Target, a phosphopantetheine-binding protein from unclassified Alkalinema: MTEIQIKETIFKLLKNIAPDSSPEALGQEDDVRETLGIDSYDFLNFMIGLNEEFGVEIPETDYGKLITLNDMTQYILAHAQS

Starting antibody Fv, numbered sequentially along each chain: VH: EVQLVESGGGLVQPGGSLRLSCAASGFTFSESRMHWVRQAPGKGLEWVASISGSTGRISYADSVKGRFTISADTSKNTAYLQMNSLRAEDTAVYYCARLPLYYDSSGGVSGPKLDSYWGQGTLVTVSS VL: DIQMTQSPSSLSASVGDRVTITCRASQSVYSSLAWYQQKPGKAPKLLIYSANTLQSGVPSRFSGSRSGTDFTLTISSLQPEDFATYYCQQYQFEPITFGQGTKVEIK

Predicted structure:
Amino acid sequence: MTEIQIKETIFKLLKNIAPDSSPEALGQEDDVRETLGIDSYDFLNFMIGLNEEFGVEIPETDYGKLITLNDMTQYILAHAQS
Amino acid sequence: EVQLVESGGGLVQPGGSLRLSCAASGFTFSESRMHWVRQAPGKGLEWVASISGSTGRISYADSVKGRFTISADTSKNTAYLQMNSLRAEDTAVYYCARLPLYYDSSGGVSGPKLDSYWGQGTLVTVSS
Amino acid sequence: DIQMTQSPSSLSASVGDRVTITCRASQSVYSSLAWYQQKPGKAPKLLIYSANTLQSGVPSRFSGSRSGTDFTLTISSLQPEDFATYYCQQYQFEPITFGQGTKVEIK
């Protein structure tokens, strides 16, 4: 699984949550929630999507680690199984 | 202890307008997403609109876009649904509701999963 | 938009019966699915969220399951207070959508 594949899936999930957003324009270190204007409800559904798409169990205690696009990509690379 | 109370329903002619209110107590809108859901007599549930208390982001069902406006006044802990250009098919009981959501009090996603809370509903009848 | 197709639209059952209601999403909603119970003249009551998590205070005879885009509500032993209409609801994507409902009637 490559970083490019991970980011493409992340963008798809974010587009579903915030359809009028442009997640593909995110900088790697932009705060995703603030930049796209998503709330706790959207974020929960996004986390559910990450779990389903990547098979990654993300405990609630780790949610605070997933702030930027780079954070999410590296988290998935570290925890996803092939 | 959570209460949602709708008001503003009534009889109106086609093309008319009504404004519904949803007064909340036992929680704060600024940490919630609020929804309007309607149910025509003898029919199922239809989602109408939502507003985020934290971001202000709004969504509408296609059936009401351009005619209905959802808003919130967080100082009054109240959500509103302005309904314009009403049609006979808008006849329904209108519920305001807090649907399942998860809130974050620490800058990440943490805290209890939330219940669903519904008001008693307010009837809107659109008839000549 | 995601269509939630609920079946059956109605059923008749006796107290003690095992009742199964299904809900199919037109595309994956992951596990973001809730089940509601509604009695005449009342607001809906949440039974299950996240496809299979029982809401606090809901009897253990209610359960939910998921297989892909198919979701199931099961009542293991129907009680007199369970005669109601049941709705599924997806909350992963906007617009939020409900199934058309399943009326459970006494036989």

All complexes were modelled, so structures and binding outcomes alike are predictions, not measurements.

## Trial 1

With the starting design as the reference, heavy-chain Arg33 went to Tyr, heavy-chain Tyr102 to Trp and light-chain Ser32 to Asn. Arg33 had formed salt bridges with target Asp39 and Asp42 and rested against Tyr41. Tyr102 had grazed target Ser40 and Leu44, and Ser32 had hydrogen-bonded to target Asn45.

The combination was predicted to impair binding, and no reliable complex emerged. Losing Arg33's charge may have contributed.

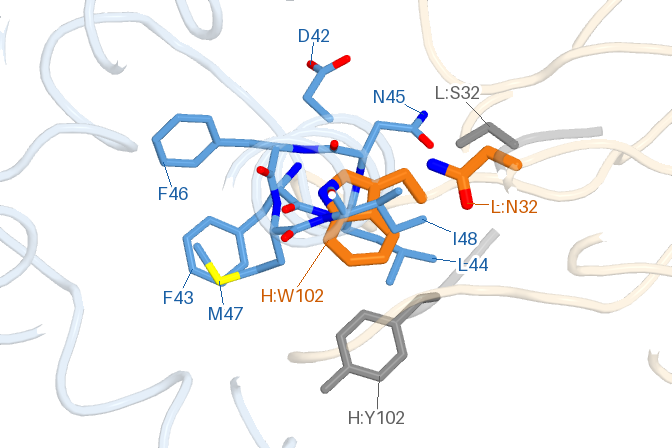
Heavy-chain Tyr102 to Trp and light-chain Ser32 to Asn, overlaid on the reference pose near target Leu44 and Asn45, with old side chains gray, new ones orange and target residues blue. Each close-up shows one of several predicted models, with close polar atoms joined by dashes; only those that persist from model to model count as bonds in the text.

## Trial 2

Heavy-chain Pro112, in CDR-H3 and without steady target contact, was changed to Phe. This was predicted to impair binding. The pose became uncertain, and the contacts offered no explanation.

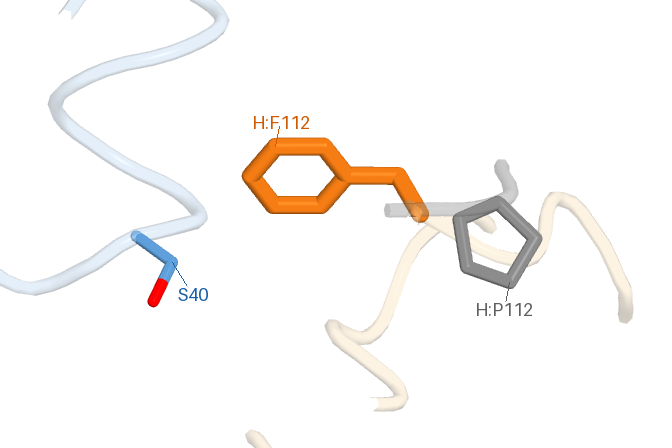
Heavy-chain Pro112 to Phe, overlaid on the reference pose near target Ser40.

## Trial 3

The changes were heavy-chain Ser54 to Asp, heavy-chain Tyr102 to Ile and light-chain Tyr30 to Phe. Ser54 had brushed target Asp39, and Tyr102 target Ser40 and Leu44. Tyr30 had lain against target Leu13, Ile48, Gly49, Glu52 and Glu53, hydrogen-bonding to the last.

Binding was predicted to be impaired, with no dependable pose. Phe lacks the hydroxyl for that bond, and Asp could repel target Asp39, but neither effect was isolated.

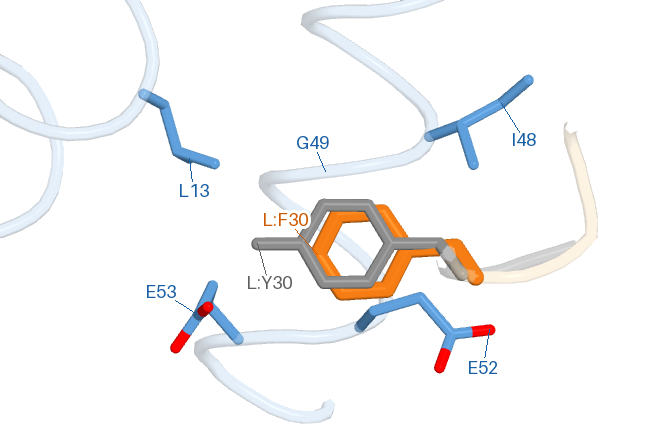
Light-chain Tyr30 to Phe beside target Leu13, Ile48 and Glu53.

## Trial 4

Heavy-chain Ser52 went to Asp, Tyr102 to Phe and Lys113 to Tyr. Ser52, in CDR-H2, had hydrogen-bonded to target Asp39, while Tyr102 made only glancing contact and Lys113 nothing steady.

Together they were predicted to impair binding. The variant could not be placed reliably, possibly because a carboxylate had replaced a hydrogen-bond donor facing an acid.

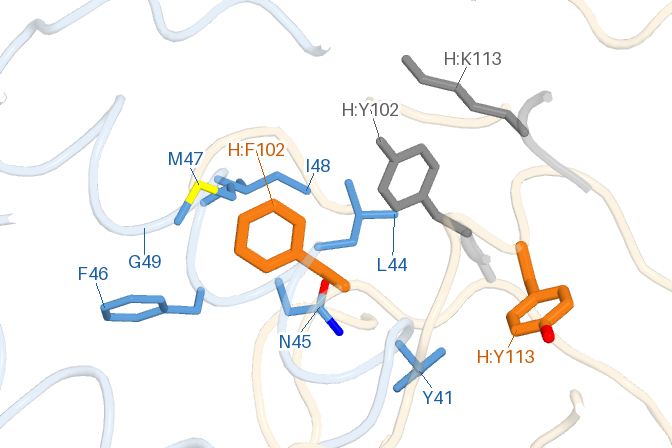
Heavy-chain Tyr102 to Phe and Lys113 to Tyr, overlaid on the reference pose near target Tyr41 and Leu44.

## Trial 5

Light-chain Ile96, a CDR-L3 residue just reaching target Tyr41, was changed to Leu. Predicted binding was essentially unchanged. Leu made the same faint contact, suggesting that either shape fitted.

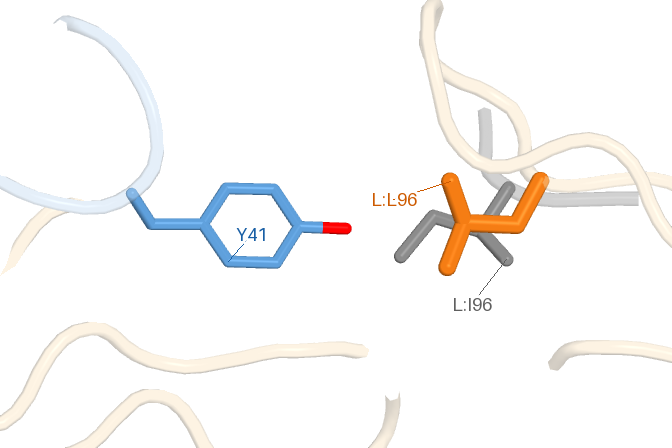
Light-chain Ile96 to Leu beside target Tyr41.

## Trial 6

Heavy-chain Ser52 to Asn was paired with Arg57 to Thr. Ser52 had hydrogen-bonded to target Asp39, and Arg57 had formed a salt bridge with target Asp42.

The pair was predicted to impair binding and gave no trustworthy pose. Short, neutral Thr cannot form that bridge, though Asn may also have fitted poorly.

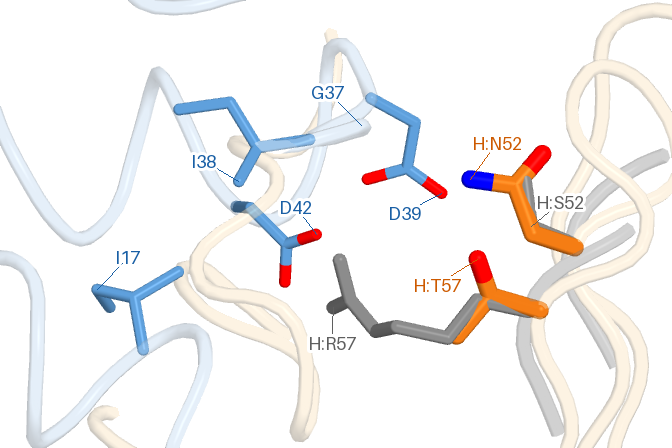
Heavy-chain Ser52 to Asn and Arg57 to Thr, overlaid on the reference pose near target Asp39 and Asp42.

## Trial 7

Heavy-chain Arg33, the CDR-H1 residue contacting target Asp39, Tyr41 and Asp42, was changed to Lys. Although it kept the charge, this change was predicted to impair binding, leaving the pose unresolved. Arginine's broad guanidinium group probably spans two carboxylates better than lysine's single amine.

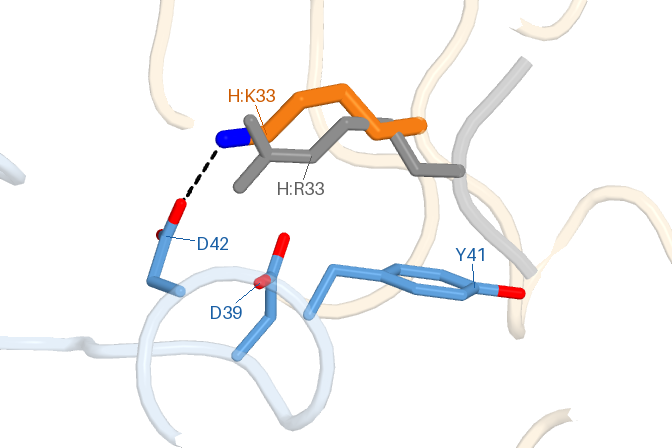
Heavy-chain Arg33 to Lys beside target Asp39, Tyr41 and Asp42.

## Trial 8

Light-chain Gln92, in CDR-L3, was changed to Tyr. Gln had rested on target Asn45 and hydrogen-bonded to its backbone.

The change was predicted to improve binding, and the variant became the reference. Tyr92 packed against target Ile17 as well as Asn45, and covering that nonpolar side chain likely outweighed the loss of the hydrogen bond and of light-chain Tyr30's contact with target Leu13.

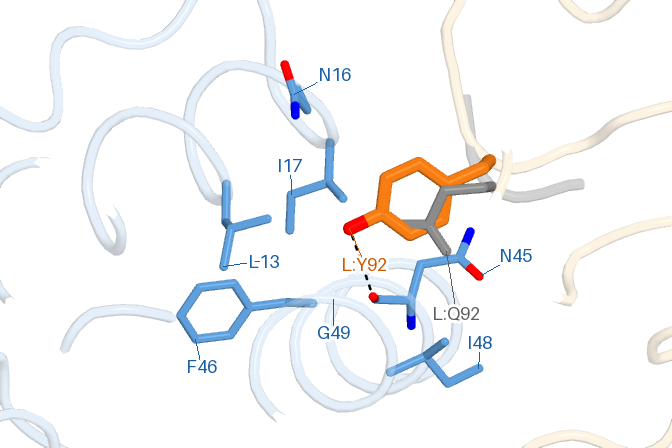
Light-chain Gln92 to Tyr beside target Ile17 and Asn45.

## Trial 9

Heavy-chain Pro112 to Phe was tried on the new reference, where the proline touched target Leu44. This time, predicted binding stayed about the same, and the reference was kept.

Phe112 met target Ser40, Leu44, Glu60 and Tyr63, with a backbone hydrogen bond to Glu60, while heavy-chain Thr55 left target Gly37. Broader contact alone was evidently not enough.

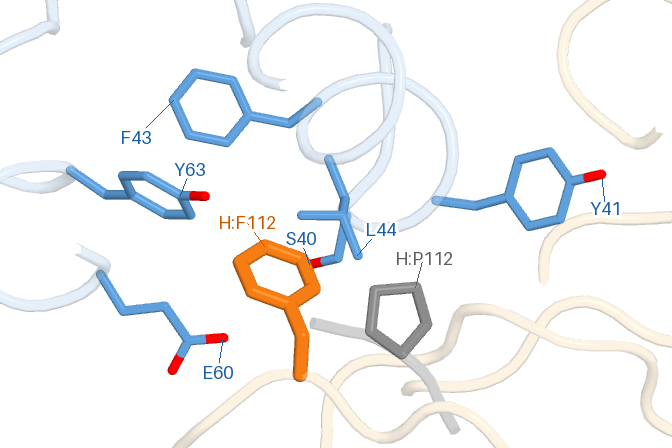
Heavy-chain Pro112 to Phe beside target Leu44, Glu60 and Tyr63.

## Trial 10

Heavy-chain Arg33 went to Asn, Ile58 to Val and Gly111 to Tyr. Arg33 had bridged target Asp39 and Asp42, Ile58 had no lasting contact, and Gly111 had skimmed target Glu60.

The set was predicted to impair binding severely, and no convincing complex formed. As in the other Arg33 variants, losing the guanidinium group was a plausible cause; Tyr111 may also have strained CDR-H3.

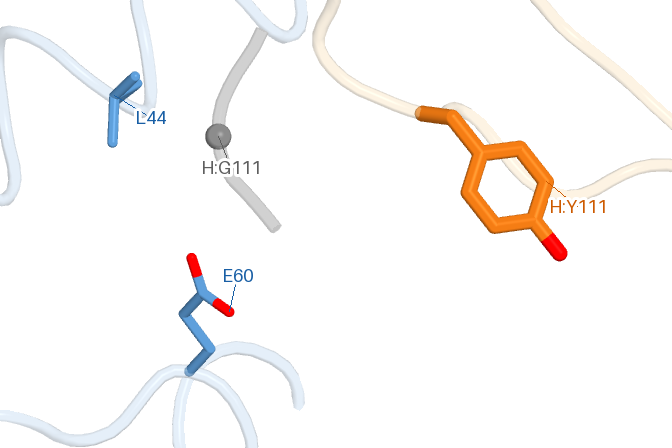
Heavy-chain Gly111 to Tyr, overlaid on the reference pose near target Leu44 and Glu60.

## Trial 11

Three CDR-H3 changes came together: heavy-chain Leu99 to Phe, Pro112 to Phe and Leu114 to Tyr. Only Pro112 had made steady contact, with target Leu44.

They were predicted to improve binding greatly and were carried into the reference. Phe112 lay against target Ser40, Leu44, Glu60 and Tyr63, Tyr114 reached Leu44, and Phe99 grazed Tyr41. Light-chain Tyr30 regained target Leu13, while heavy-chain Thr55 and light-chain Tyr91 stopped packing against target Gly37 and Tyr41, respectively. Since Phe112 alone had not helped, the gain probably required one or both of the other rings, perhaps to shape the loop around target Leu44.

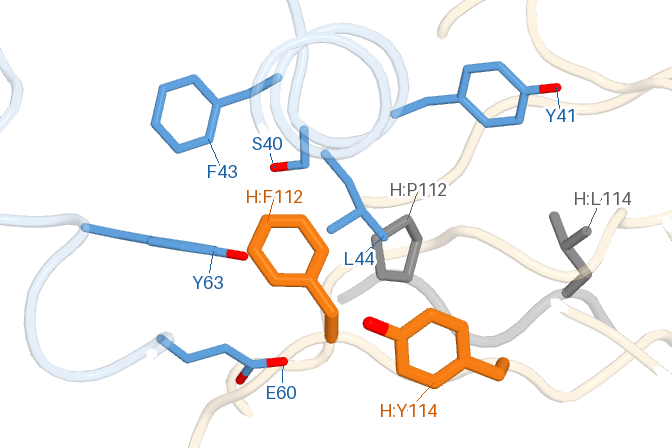
Heavy-chain Pro112 to Phe and Leu114 to Tyr beside target Tyr41, Leu44 and Tyr63.

## Trial 12

Light-chain Tyr91, whose backbone hydrogen-bonded to target Tyr41 and Asn45, was changed to Asp. This was predicted to impair binding sharply.

Both bonds survived, and light-chain Tyr92 even gained target Ile48. The cost presumably came from the side chain, whether through losing a supporting ring or placing negative charge near an acidic target.

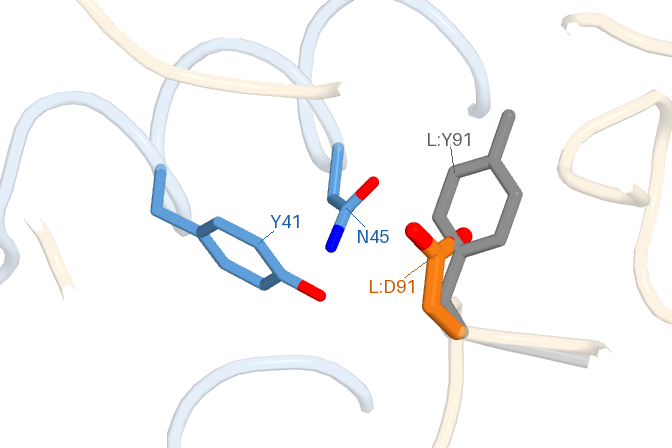
Light-chain Tyr91 to Asp beside target Tyr41 and Asn45.

## Trial 13

Heavy-chain Gly111 went to Ala, light-chain Ser28 to Asp and light-chain Tyr30 to Val. Gly111 had no steady contact, and Ser28 had brushed target Glu52. Tyr30, in CDR-L1, had covered target Leu13, Gly49, Glu52 and Glu53 and hydrogen-bonded to Glu53.

Binding was predicted to be heavily impaired, with no credible pose. Val lacks tyrosine's reach and hydroxyl, and Asp28 could repel target Glu52, though the effects could not be separated.

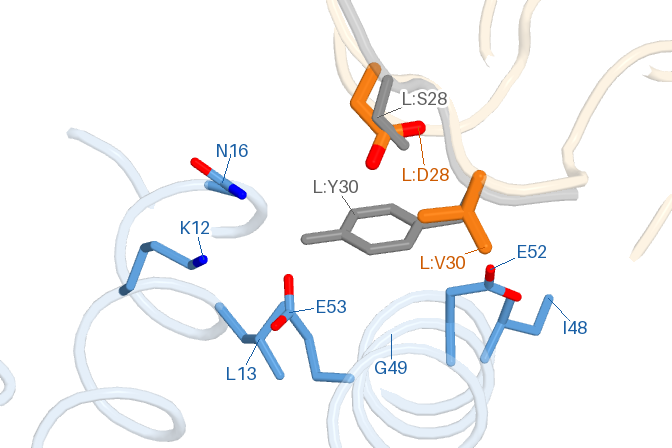
Light-chain Tyr30 to Val and Ser28 to Asp beside target Leu13, Glu52 and Glu53.

## Trial 14

Heavy-chain Ser52 to Gln accompanied Phe112 to Val. Ser52 had hydrogen-bonded to target Asp39, and Phe112 had spanned target Ser40, Leu44, Glu60 and Tyr63.

These changes were predicted to impair binding substantially. Gln52 touched target Asp39 without the hydrogen bond. Val112 kept only target Leu44 and Glu60, adding a backbone bond to Glu60. Heavy-chain Leu101, Tyr103 and Tyr114 lost target Tyr41, Ser40 and Leu44, respectively, suggesting that CDR-H3 had loosened.

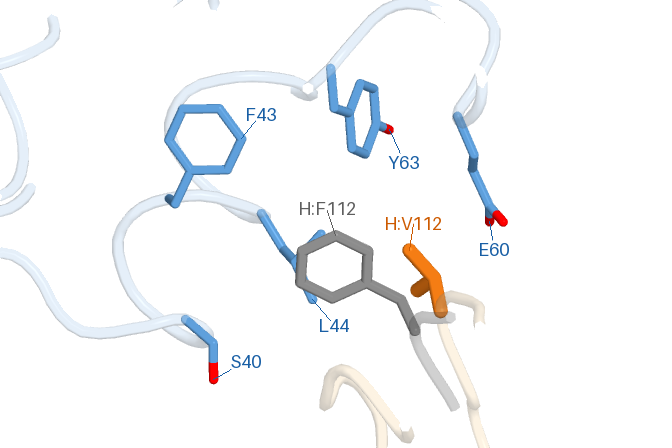
Heavy-chain Phe112 to Val beside target Leu44, Glu60 and Tyr63.

## Trial 15

Heavy-chain Gly53, in CDR-H2, went to Leu, and Pro100, in CDR-H3, to Phe. Neither had steadily touched the target.

The pair was predicted to improve binding and became the reference. Neither new residue made steady contact, so the effect was probably indirect, through loop shape. Heavy-chain Thr55 regained target Gly37, Tyr103 moved from target Ser40 to Glu60, and Phe112 traded target Ser40 and Glu60 for Met47.

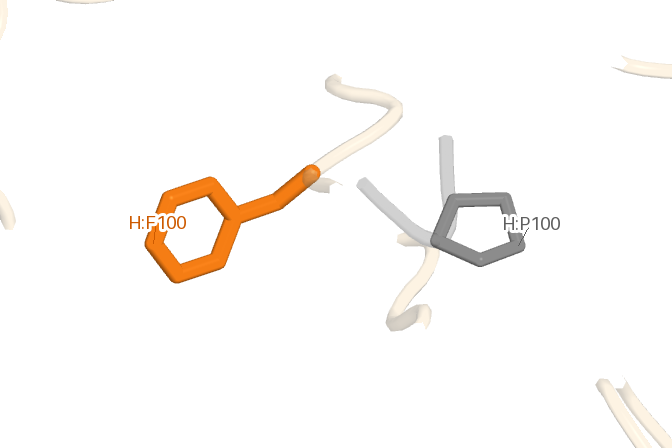
Heavy-chain Pro100 to Phe, with the previous binder overlaid on the new pose and no target residue close enough to draw.

## The resulting design

The best design carried light-chain Gln92 to Tyr and heavy-chain Gly53 to Leu, Leu99 to Phe, Pro100 to Phe, Pro112 to Phe and Leu114 to Tyr. It was predicted to improve binding greatly over the start, with a confidently modelled interface.

Its sequence: VH: EVQLVESGGGLVQPGGSLRLSCAASGFTFSESRMHWVRQAPGKGLEWVASISLSTGRISYADSVKGRFTISADTSKNTAYLQMNSLRAEDTAVYYCARFFLYYDSSGGVSGFKYDSYWGQGTLVTVSS VL: DIQMTQSPSSLSASVGDRVTITCRASQSVYSSLAWYQQKPGKAPKLLIYSANTLQSGVPSRFSGSRSGTDFTLTISSLQPEDFATYYCQQYYFEPITFGQGTKVEIK

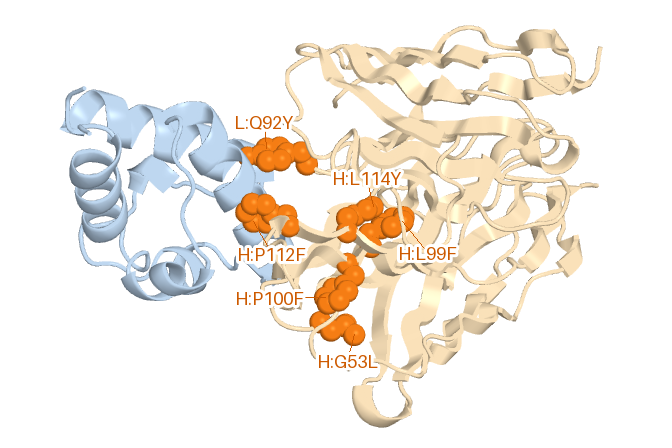
The final complex, with the target pale blue, the binder pale orange and changed side chains as orange spheres.

## What the target wants

At target Asp39 and Asp42, the predictions favored arginines at heavy-chain 33 and 57 and a small hydroxyl at heavy-chain 52. At target Glu52 and Glu53, they favored keeping light-chain Arg66's salt bridge and Tyr30's ring and hydroxyl. Of these positions, only Arg33 was tested alone.

The helical face bearing target Leu44, Met47 and Ile48 suited large nonpolar side chains, supplied by heavy-chain Leu101 and Phe112 in an aromatic-rich CDR-H3. Around target Ile17 and Asn45, the predictions favored tyrosines at light-chain 91 and 92, with light-chain Ser32 hydrogen-bonding to Asn45.

They argued against replacing heavy-chain Arg33, even with Lys, and against shrinking the interface aromatics or adding Asp near the target's acids.